# Designing a minibinder for an Actinomycetes ATPase

The target is an ATPase from Actinomycetes, possibly just one domain of it. Its site spans several helices and the loops near the end of the chain, mixing aromatic side chains with charged ones. The binder is a helical protein of 71 residues. All structures and binding effects here are computed, not measured, and may be mistaken.

Target sequence: MPLDIAKFNSAYSDARGRVRREGSEVEEEQTRLRDLVPEDASAEHLEWANALIASLAEPAAPPREYSELYHEAAQIQAAAYAIDGTVEEQVEALSTARRRIWEIADRAAPEEAPDIRAMTRSMEHVESGLRDPLWPAEGQSGQDS

Starting binder: SFLLAQAKKMLIEFEQGPYRKELSEMSDLLKAQKKMLDSISDDDESDESEDKIEAVMDSFKVLKKMAEKKQ

The two are predicted to dock like this:
């Protein structure tokens, strides 16, 4: 019987919320989620589901506040990703946004500048894929993150 | 919301990034995440919507690791 992915997604979301916000017992939630996973699910579905179940035991990352500069950079990135158009128009939007984001990073606090610059690296990968319709994700040497 | 925007960026980076072939082999998992994100309004700030967004982001992290193992 195949894994019901939508049902598992909803159950995991709810379990995550109970663990993180309401202090629910991790092992009880993990047991409940395992009951949703068929023993004969595909290897990929098992790997995916079991990894999510295990992740409930990982400590929550502390909340992080981002600066106004970080939010500005993130909005520029989101707008560039949303551009609909020809490949050339999409690449130009990404290239322009990367330069603007880099300029923001130059003004950011040293603790935050690397995170803002990481946005430009992600956008470079998207640009590379757009420019090469036969770009094998594997043909790019593993320099991307 | 900011968190929803981050999750949508991860989706675009999966669909057009260096792992897109490996992720196409797991397309049913990726489609389910997209469907969950599409169900969330941009102005929804509820705890329930945040739980959904965080769950999708956790799933994307797992899918990225699975895709890396295929390379």
């Amino acid at each position: 019987m195949p894994l019901d992915i939508a049902k598992f997604n909803s159950a995991y979301s709810d379990a995550r919320g109970r663990v993180r916000r309401e202090g629910s017992e991790v092992e009880e939630e993990q047991t409940r989620l395992r009951d949703l996973v068929p023993e004969d699910a595909s290897a990929e579905h098992l790997e995916w589901a079991n990894a999510l179940i295990a992740s409930l035991a990982e400590p929550a990352a502390p909340p992080r506040e981002y600066s106004e500069l970080y939010h500005e950079a993130a909005q520029i990135q989101a707008a560039a990703y949303a551009i609909d158009g020809t490949v050339e128009e999409q690449v130009e939007a990404l290239s322009t946004a990367r330069r603007r984001i880099w300029e923001i990073a130059d003004r950011a606090a040293p603790e935050e500048a690397p995170d803002i610059r990481a946005m430009t690296r992600s956008m470079e990968h998207v640009e590379s894929g757009l420019r090469d319709p036969l770009w094998p994700a594997e043909g790019q040497s593993g320099q991307d993150s | 919301s900011f968190l929803l925007a981050q999750a949508k960026k991860m989706l675009i980076e999966f669909e057009q990034g260096p792992y897109r072939k490996e992720l196409s082999e797991m397309s049913d998992l990726l489609k389910a995440q997209k469907k969950m994100l599409d169900s969330i309004s941009d102005d929804d700030e509820s705890d329930e919507s945040e739980d959904k967004i965080e769950a999708v982001m956790d799933s994307f992290k797992v899918l990225k690791k699975m895709a890396e193992k295929k390379q």

Binder helix 1 lies along target Y70, Q77 and Y81, helix 3 covers target I5 and N9, and helix 4 passes target R21, Y12 and W48. Each variant is built from, and compared with, the best design so far, called the template. All changes are to the binder.

## K9P and R20N

K9P with R20N leaves predicted binding about the same. In helix 1, proline still touches target Q77 and Y81 but cannot make lysine's hydrogen bond to Q77. In helix 2, the shorter asparagine loses arginine's contact with target W135. Neither interaction appears essential to the starting design, which remains the template.

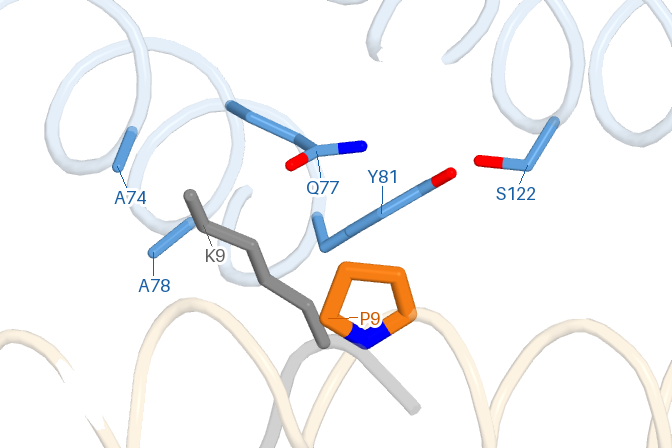
K9P beside target Q77, A78 and Y81, with the old side chain gray, the new one orange and target residues blue. The close-ups each come from a single predicted structure, whose polar contacts are dashed; some don't hold up in repeat predictions, and the text doesn't count them.

## L29M and D58L

This pair makes a comparable predicted binder and is not kept. Methionine in helix 3 stays against target H45 and W48, exchanging target I5 for E44. In helix 4, aspartate hydrogen-bonds to target Y12 and forms a salt bridge with R16, whereas leucine simply rests against both. Nonpolar contact may offset the lost bonds.

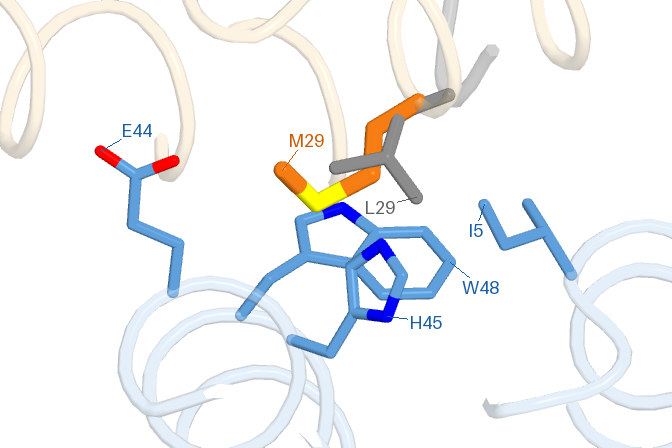
L29M among target I5, E44, H45 and W48.

## Q6K, R20K and M36F

Together these make little difference to predicted binding, so the template stands. Position 6 only grazes the target with either side chain, and K20 has less contact with target W135 than arginine does. F36 in helix 3 extends methionine's contact with target N9 to S13, suggesting room for a ring there.

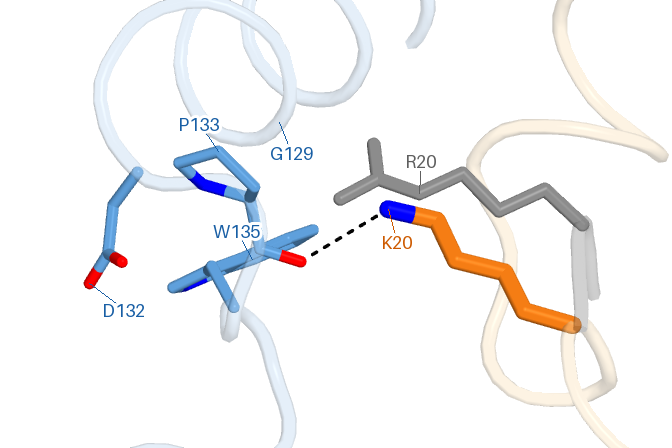
R20K near target G129, D132, P133 and W135.

## D51S, L63F and K70M

Predicted binding is again essentially unchanged, and these helix 4 changes are dropped. S51 keeps the backbone hydrogen bond to target S13 and replaces the salt bridge to target R21 with a hydrogen bond. F63 meets target W48, as leucine does. Uncharged M70 gives up a salt bridge to target E44, which may be too exposed to matter much.

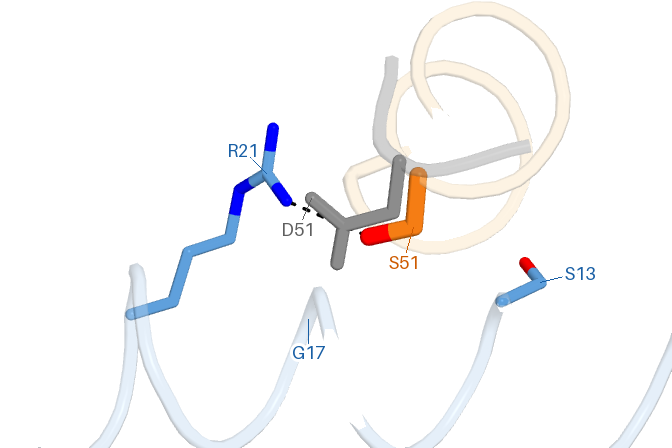
D51S with target S13, G17 and R21.

## E13R, D51Y and K64H

The variant is about as good a predicted binder as the template, which stays. R13 in helix 1 loses glutamate's contacts with target Y81 and S122. Y51 lies against target G17 and R21, hydrogen-bonding to R21 and retaining the backbone bond to S13. Position 64 is clear of the target either way. The binder also shifts, complicating any reading of individual changes.

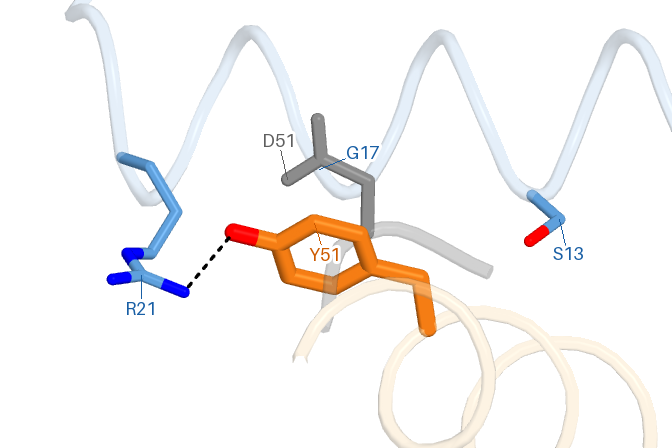
D51Y alongside target S13, G17 and R21.

## K9V and V62I

These changes yield a better predicted binder, which becomes the template. V9 loses the hydrogen bond to target Q77 but adds A78 to its contacts with Q77 and Y81. I62 in helix 4 meets the same target W48, A51 and L52 as valine, with an extra methyl group. Compact nonpolar side chains plausibly fit these hydrophobic patches more snugly, though neither change is tested alone. Binder R20 also gains a hydrogen bond to the backbone of target P133.

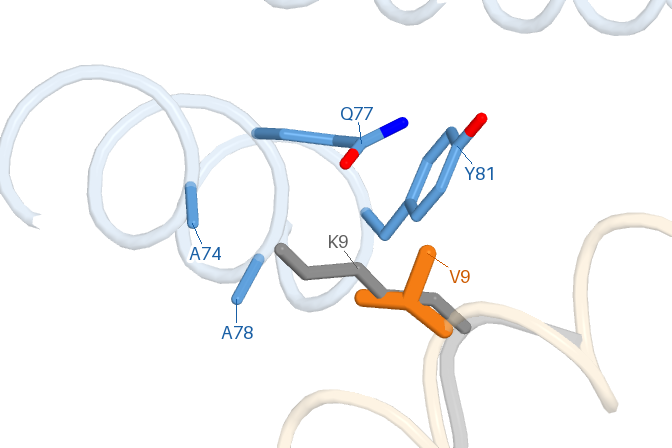
K9V facing target A74, Q77, A78 and Y81.

## G17R, P18M and I62F

The result is a poorer predicted binder and is set aside. In the loop after helix 1, R17 reaches target H125, but M18 loses proline's contacts with H125 and W135. Binder R20 loses its bonds to the target backbone, perhaps because glycine and proline shape the turn that positions it. F62 leaves target W48 and reaches S55, so the ring may be too bulky for isoleucine's spot.

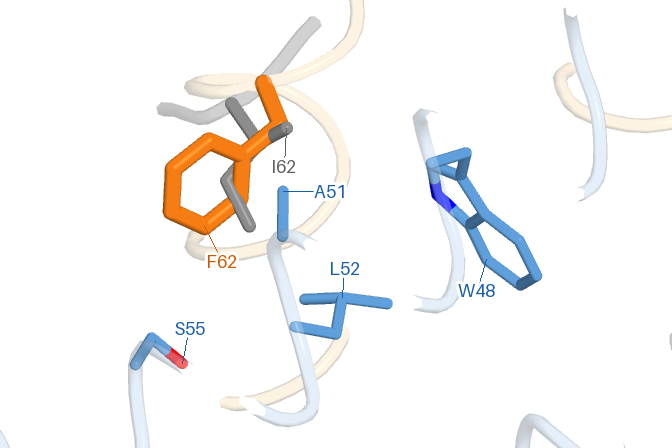
I62F with target W48, A51, L52 and S55.

## E13Q, Q33E, I62V and K69Q

This combination is also a poorer predicted binder than the template. Q13 keeps a hydrogen bond to target Y81 but loses the one to Q77, while E33 still bonds to target N9. V62 has the same neighbors as isoleucine but less bulk. Neutral Q69 forfeits the salt bridge to target E47. Several small losses could be adding up.

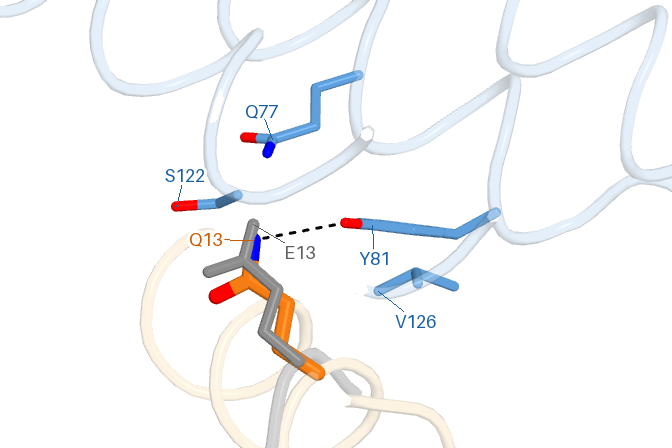
E13Q near target Q77, Y81, S122 and V126.

## R20I and D51T

The pair gives a poorer predicted binder and is not adopted. I20 touches target P136, but its hydrocarbon side chain cannot replace arginine's hydrogen bonds to the backbone of P133 and W135. T51 reduces the target R21 salt bridge to a hydrogen bond. Earlier replacements at 20 were tolerated on a template lacking those backbone bonds, so arginine may matter more now.

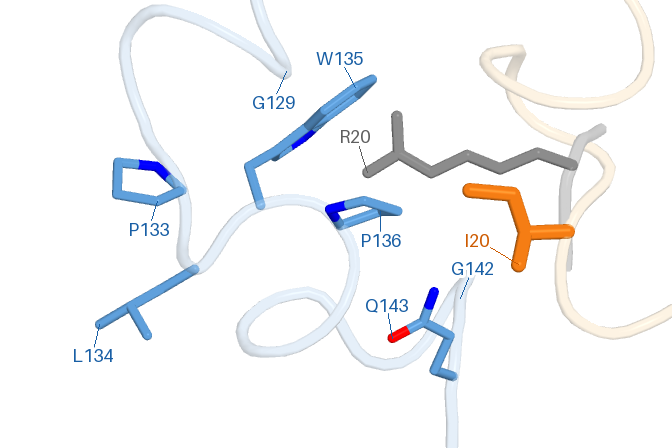
R20I beside target P133, L134, W135 and P136.

## F2H, D51Q and D58W

Here too the variant is a poorer predicted binder, and the template holds. In helix 1, phenylalanine spans target Y66, Y70, H71 and A74, while the smaller, more polar histidine retains only H71. Q51 hydrogen-bonds to target R21 without a complementary charge. W58 spreads across target Y12, R16, S55 and E58 but sacrifices aspartate's polar bonds. Binder R20 also lets go of the target loop, leaving several possible causes.

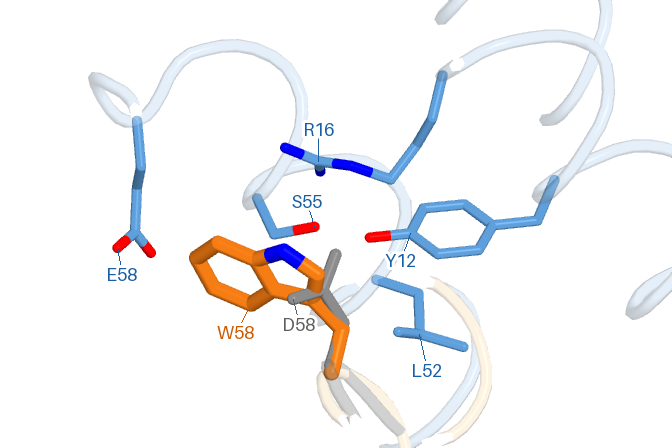
D58W among target Y12, R16, L52, S55 and E58.

## A5Q, E45D and E68K

A better predicted binder results, and all three changes enter the template. Q5 in helix 1 reaches target A78, which alanine does not. D45, in a loop, stays away from the target like the glutamate before it, and K68 in helix 4 just brushes target S145. Binder K21 gains a hydrogen bond to the backbone of target L134. The added contacts may explain the gain, but no single change can be credited.

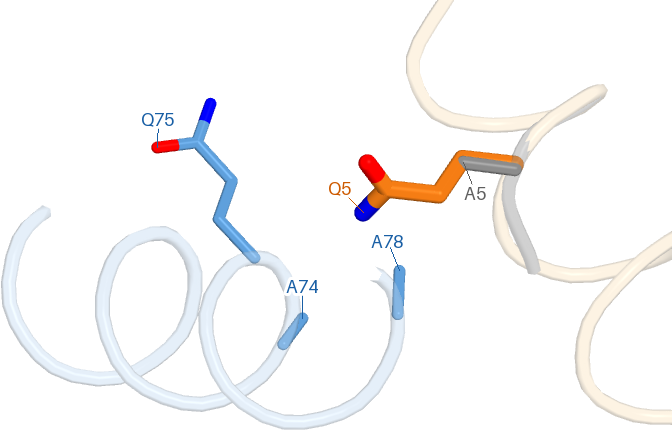
A5Q next to target A74, Q75 and A78.

## Q6F, D51H and K64T

This variant is a far poorer predicted binder and is discarded. F6 and T64 lose only glancing contacts. H51 lies against target G17 and R21 but lacks both the R21 salt bridge and the backbone bond to S13. Binder P18, R20 and K21 also lose interactions with the target's W135 region. Weakening both areas could account for the large drop.

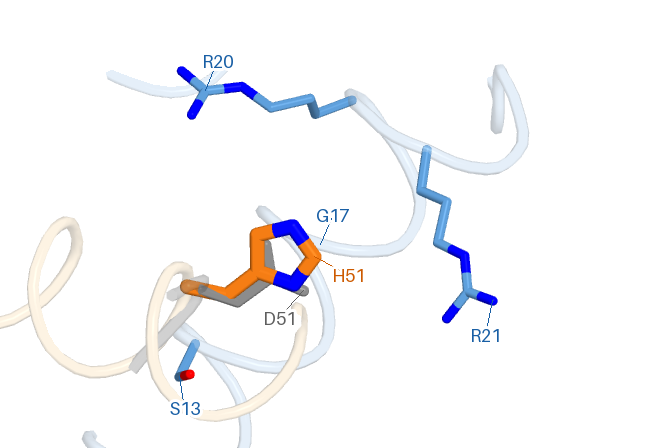
D51H with target S13, G17, R20 and R21.

## Q33S, E48Q, A55D and Q71L

These make a poorer predicted binder, so none is retained. S33 appears too short to preserve the hydrogen bond to target N9. D55 in helix 4 keeps target Y12 but loses S13, placing a charge where alanine sits close against the target. Q48 only skims target S13, and terminal L71 gives up a hydrogen bond to target S141.

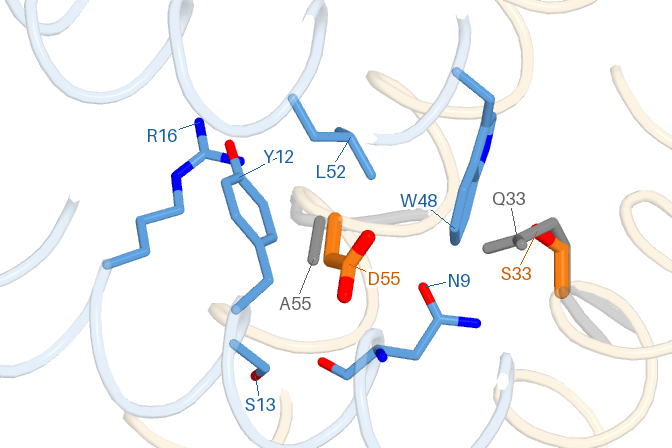
A55D and Q33S near target N9, Y12, S13 and W48.

## Q16K, K31R and M36V

Predicted binding hardly moves, and the template is unchanged. K16, at the end of helix 1, keeps contact with target V126 and adds a hydrogen bond to Q90. The shorter V36 largely withdraws from target N9, and position 31 stays off the interface. The gain and loss may cancel.

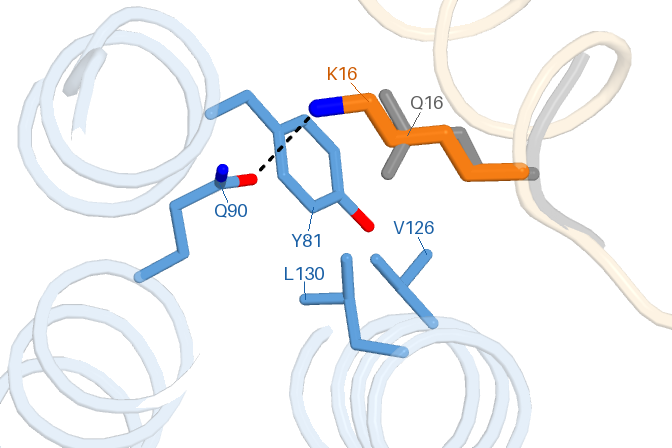
Q16K with target Y81, Q90, V126 and L130.

## F14L, Q16K, L30M and K65R

This set produces a better predicted binder and becomes the template. Positions 14 and 30 have no lasting target contact before or after. K16 rests against target V126, as glutamine does, this time without bonding to Q90. R65 lightly touches target A51, and binder P18 gains target P136. These contacts do not clearly explain the improvement, and Q16K also appears in the preceding neutral variant.

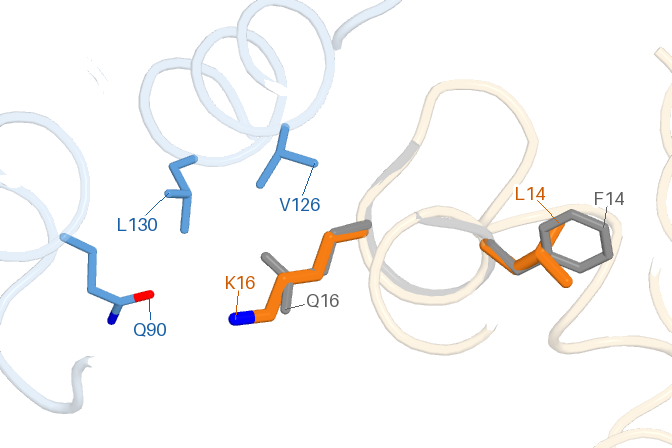
Q16K and F14L with target Q90, V126 and L130.

## G17M, L29A, D51F and I62V

The variant is a poorer predicted binder and goes no further. M17 makes only marginal contact with target H125 and G129. A29 keeps target W48 but loses I5 and H45. F51 touches target G17 and R21 without aspartate's polar bonds, and V62 again offers less bulk to the target W48 patch. Looser packing and lost bonding could both contribute.

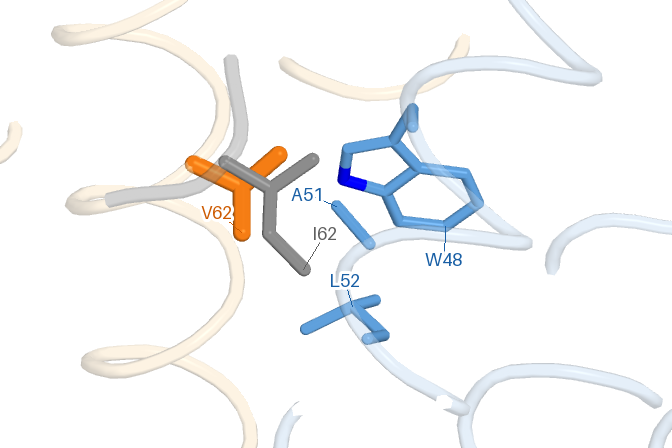
I62V against target W48, A51 and L52.

## I12L and D47Q

The two changes give an equivalent predicted binder and are not kept. L12 in helix 1 contacts target Y81 just as isoleucine does. Q47 in helix 4 stays against target R21 without a salt bridge, perhaps tolerated because binder D51 still supplies a negative charge nearby.

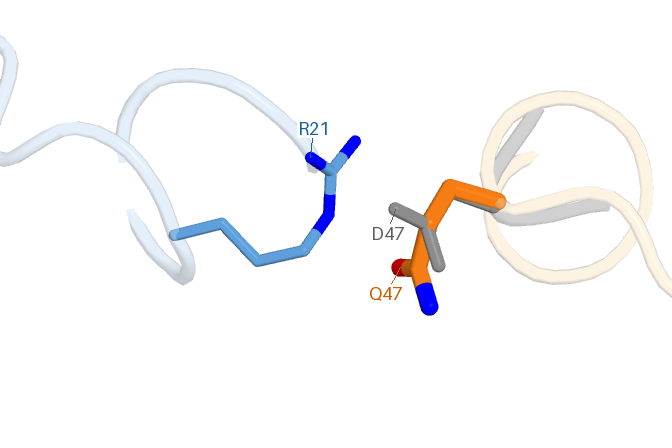
D47Q beside target R21.

## The final design

The best design carries A5Q, K9V, F14L, Q16K, L30M, E45D, V62I, K65R and E68K. It is a far better predicted binder than the start, with a confidently modelled interface.

Final binder: SFLLQQAKVMLIELEKGPYRKELSEMSDLMKAQKKMLDSISDDDDSDESEDKIEAVMDSFKILKRMAKKKQ

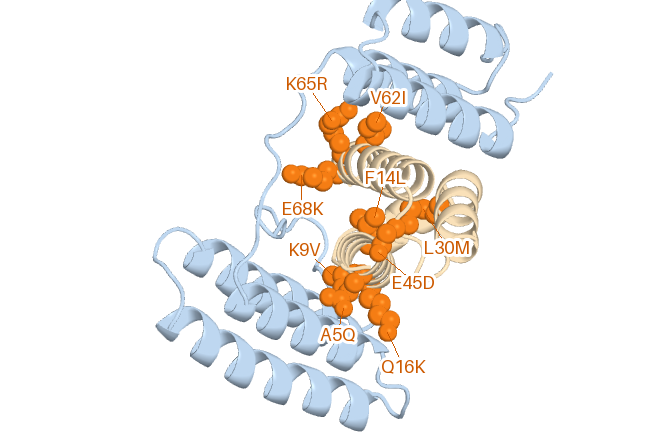
The final complex, with the target pale blue, the binder pale orange and side chains that differ from the start as orange spheres.

## What the target wants

The predictions favor nonpolar coverage of two target surfaces. Around target W48, binder L29, I62, L63 and M66 provide it, with isoleucine at 62 and leucine or methionine at 29 the best-supported choices. Along target Y70 to Y81, the favored arrangement is aromatic F2, Q5 reaching toward target A78, compact V9 and aliphatic I12.

Polar contacts surround these patches. The predictions favor keeping binder G17 and P18, followed by R20 and K21 donating hydrogen bonds to the target loop backbone. Acidic D51 and D58 complement target R21 and R16, while Q33 bonds to target N9. Serine and tyrosine at 51 are tolerated on the starting design, but no replacement improves on aspartate. The salt bridges from binder D47 and K70 seem dispensable.

Changes to avoid include a charge at 55, shortening 29 or 33, replacing I62 or F2, remodelling the turn at 17 and 18, and leaving 51 without a polar bond to target R21. Each occurs only alongside other changes, so these cautions remain inferences.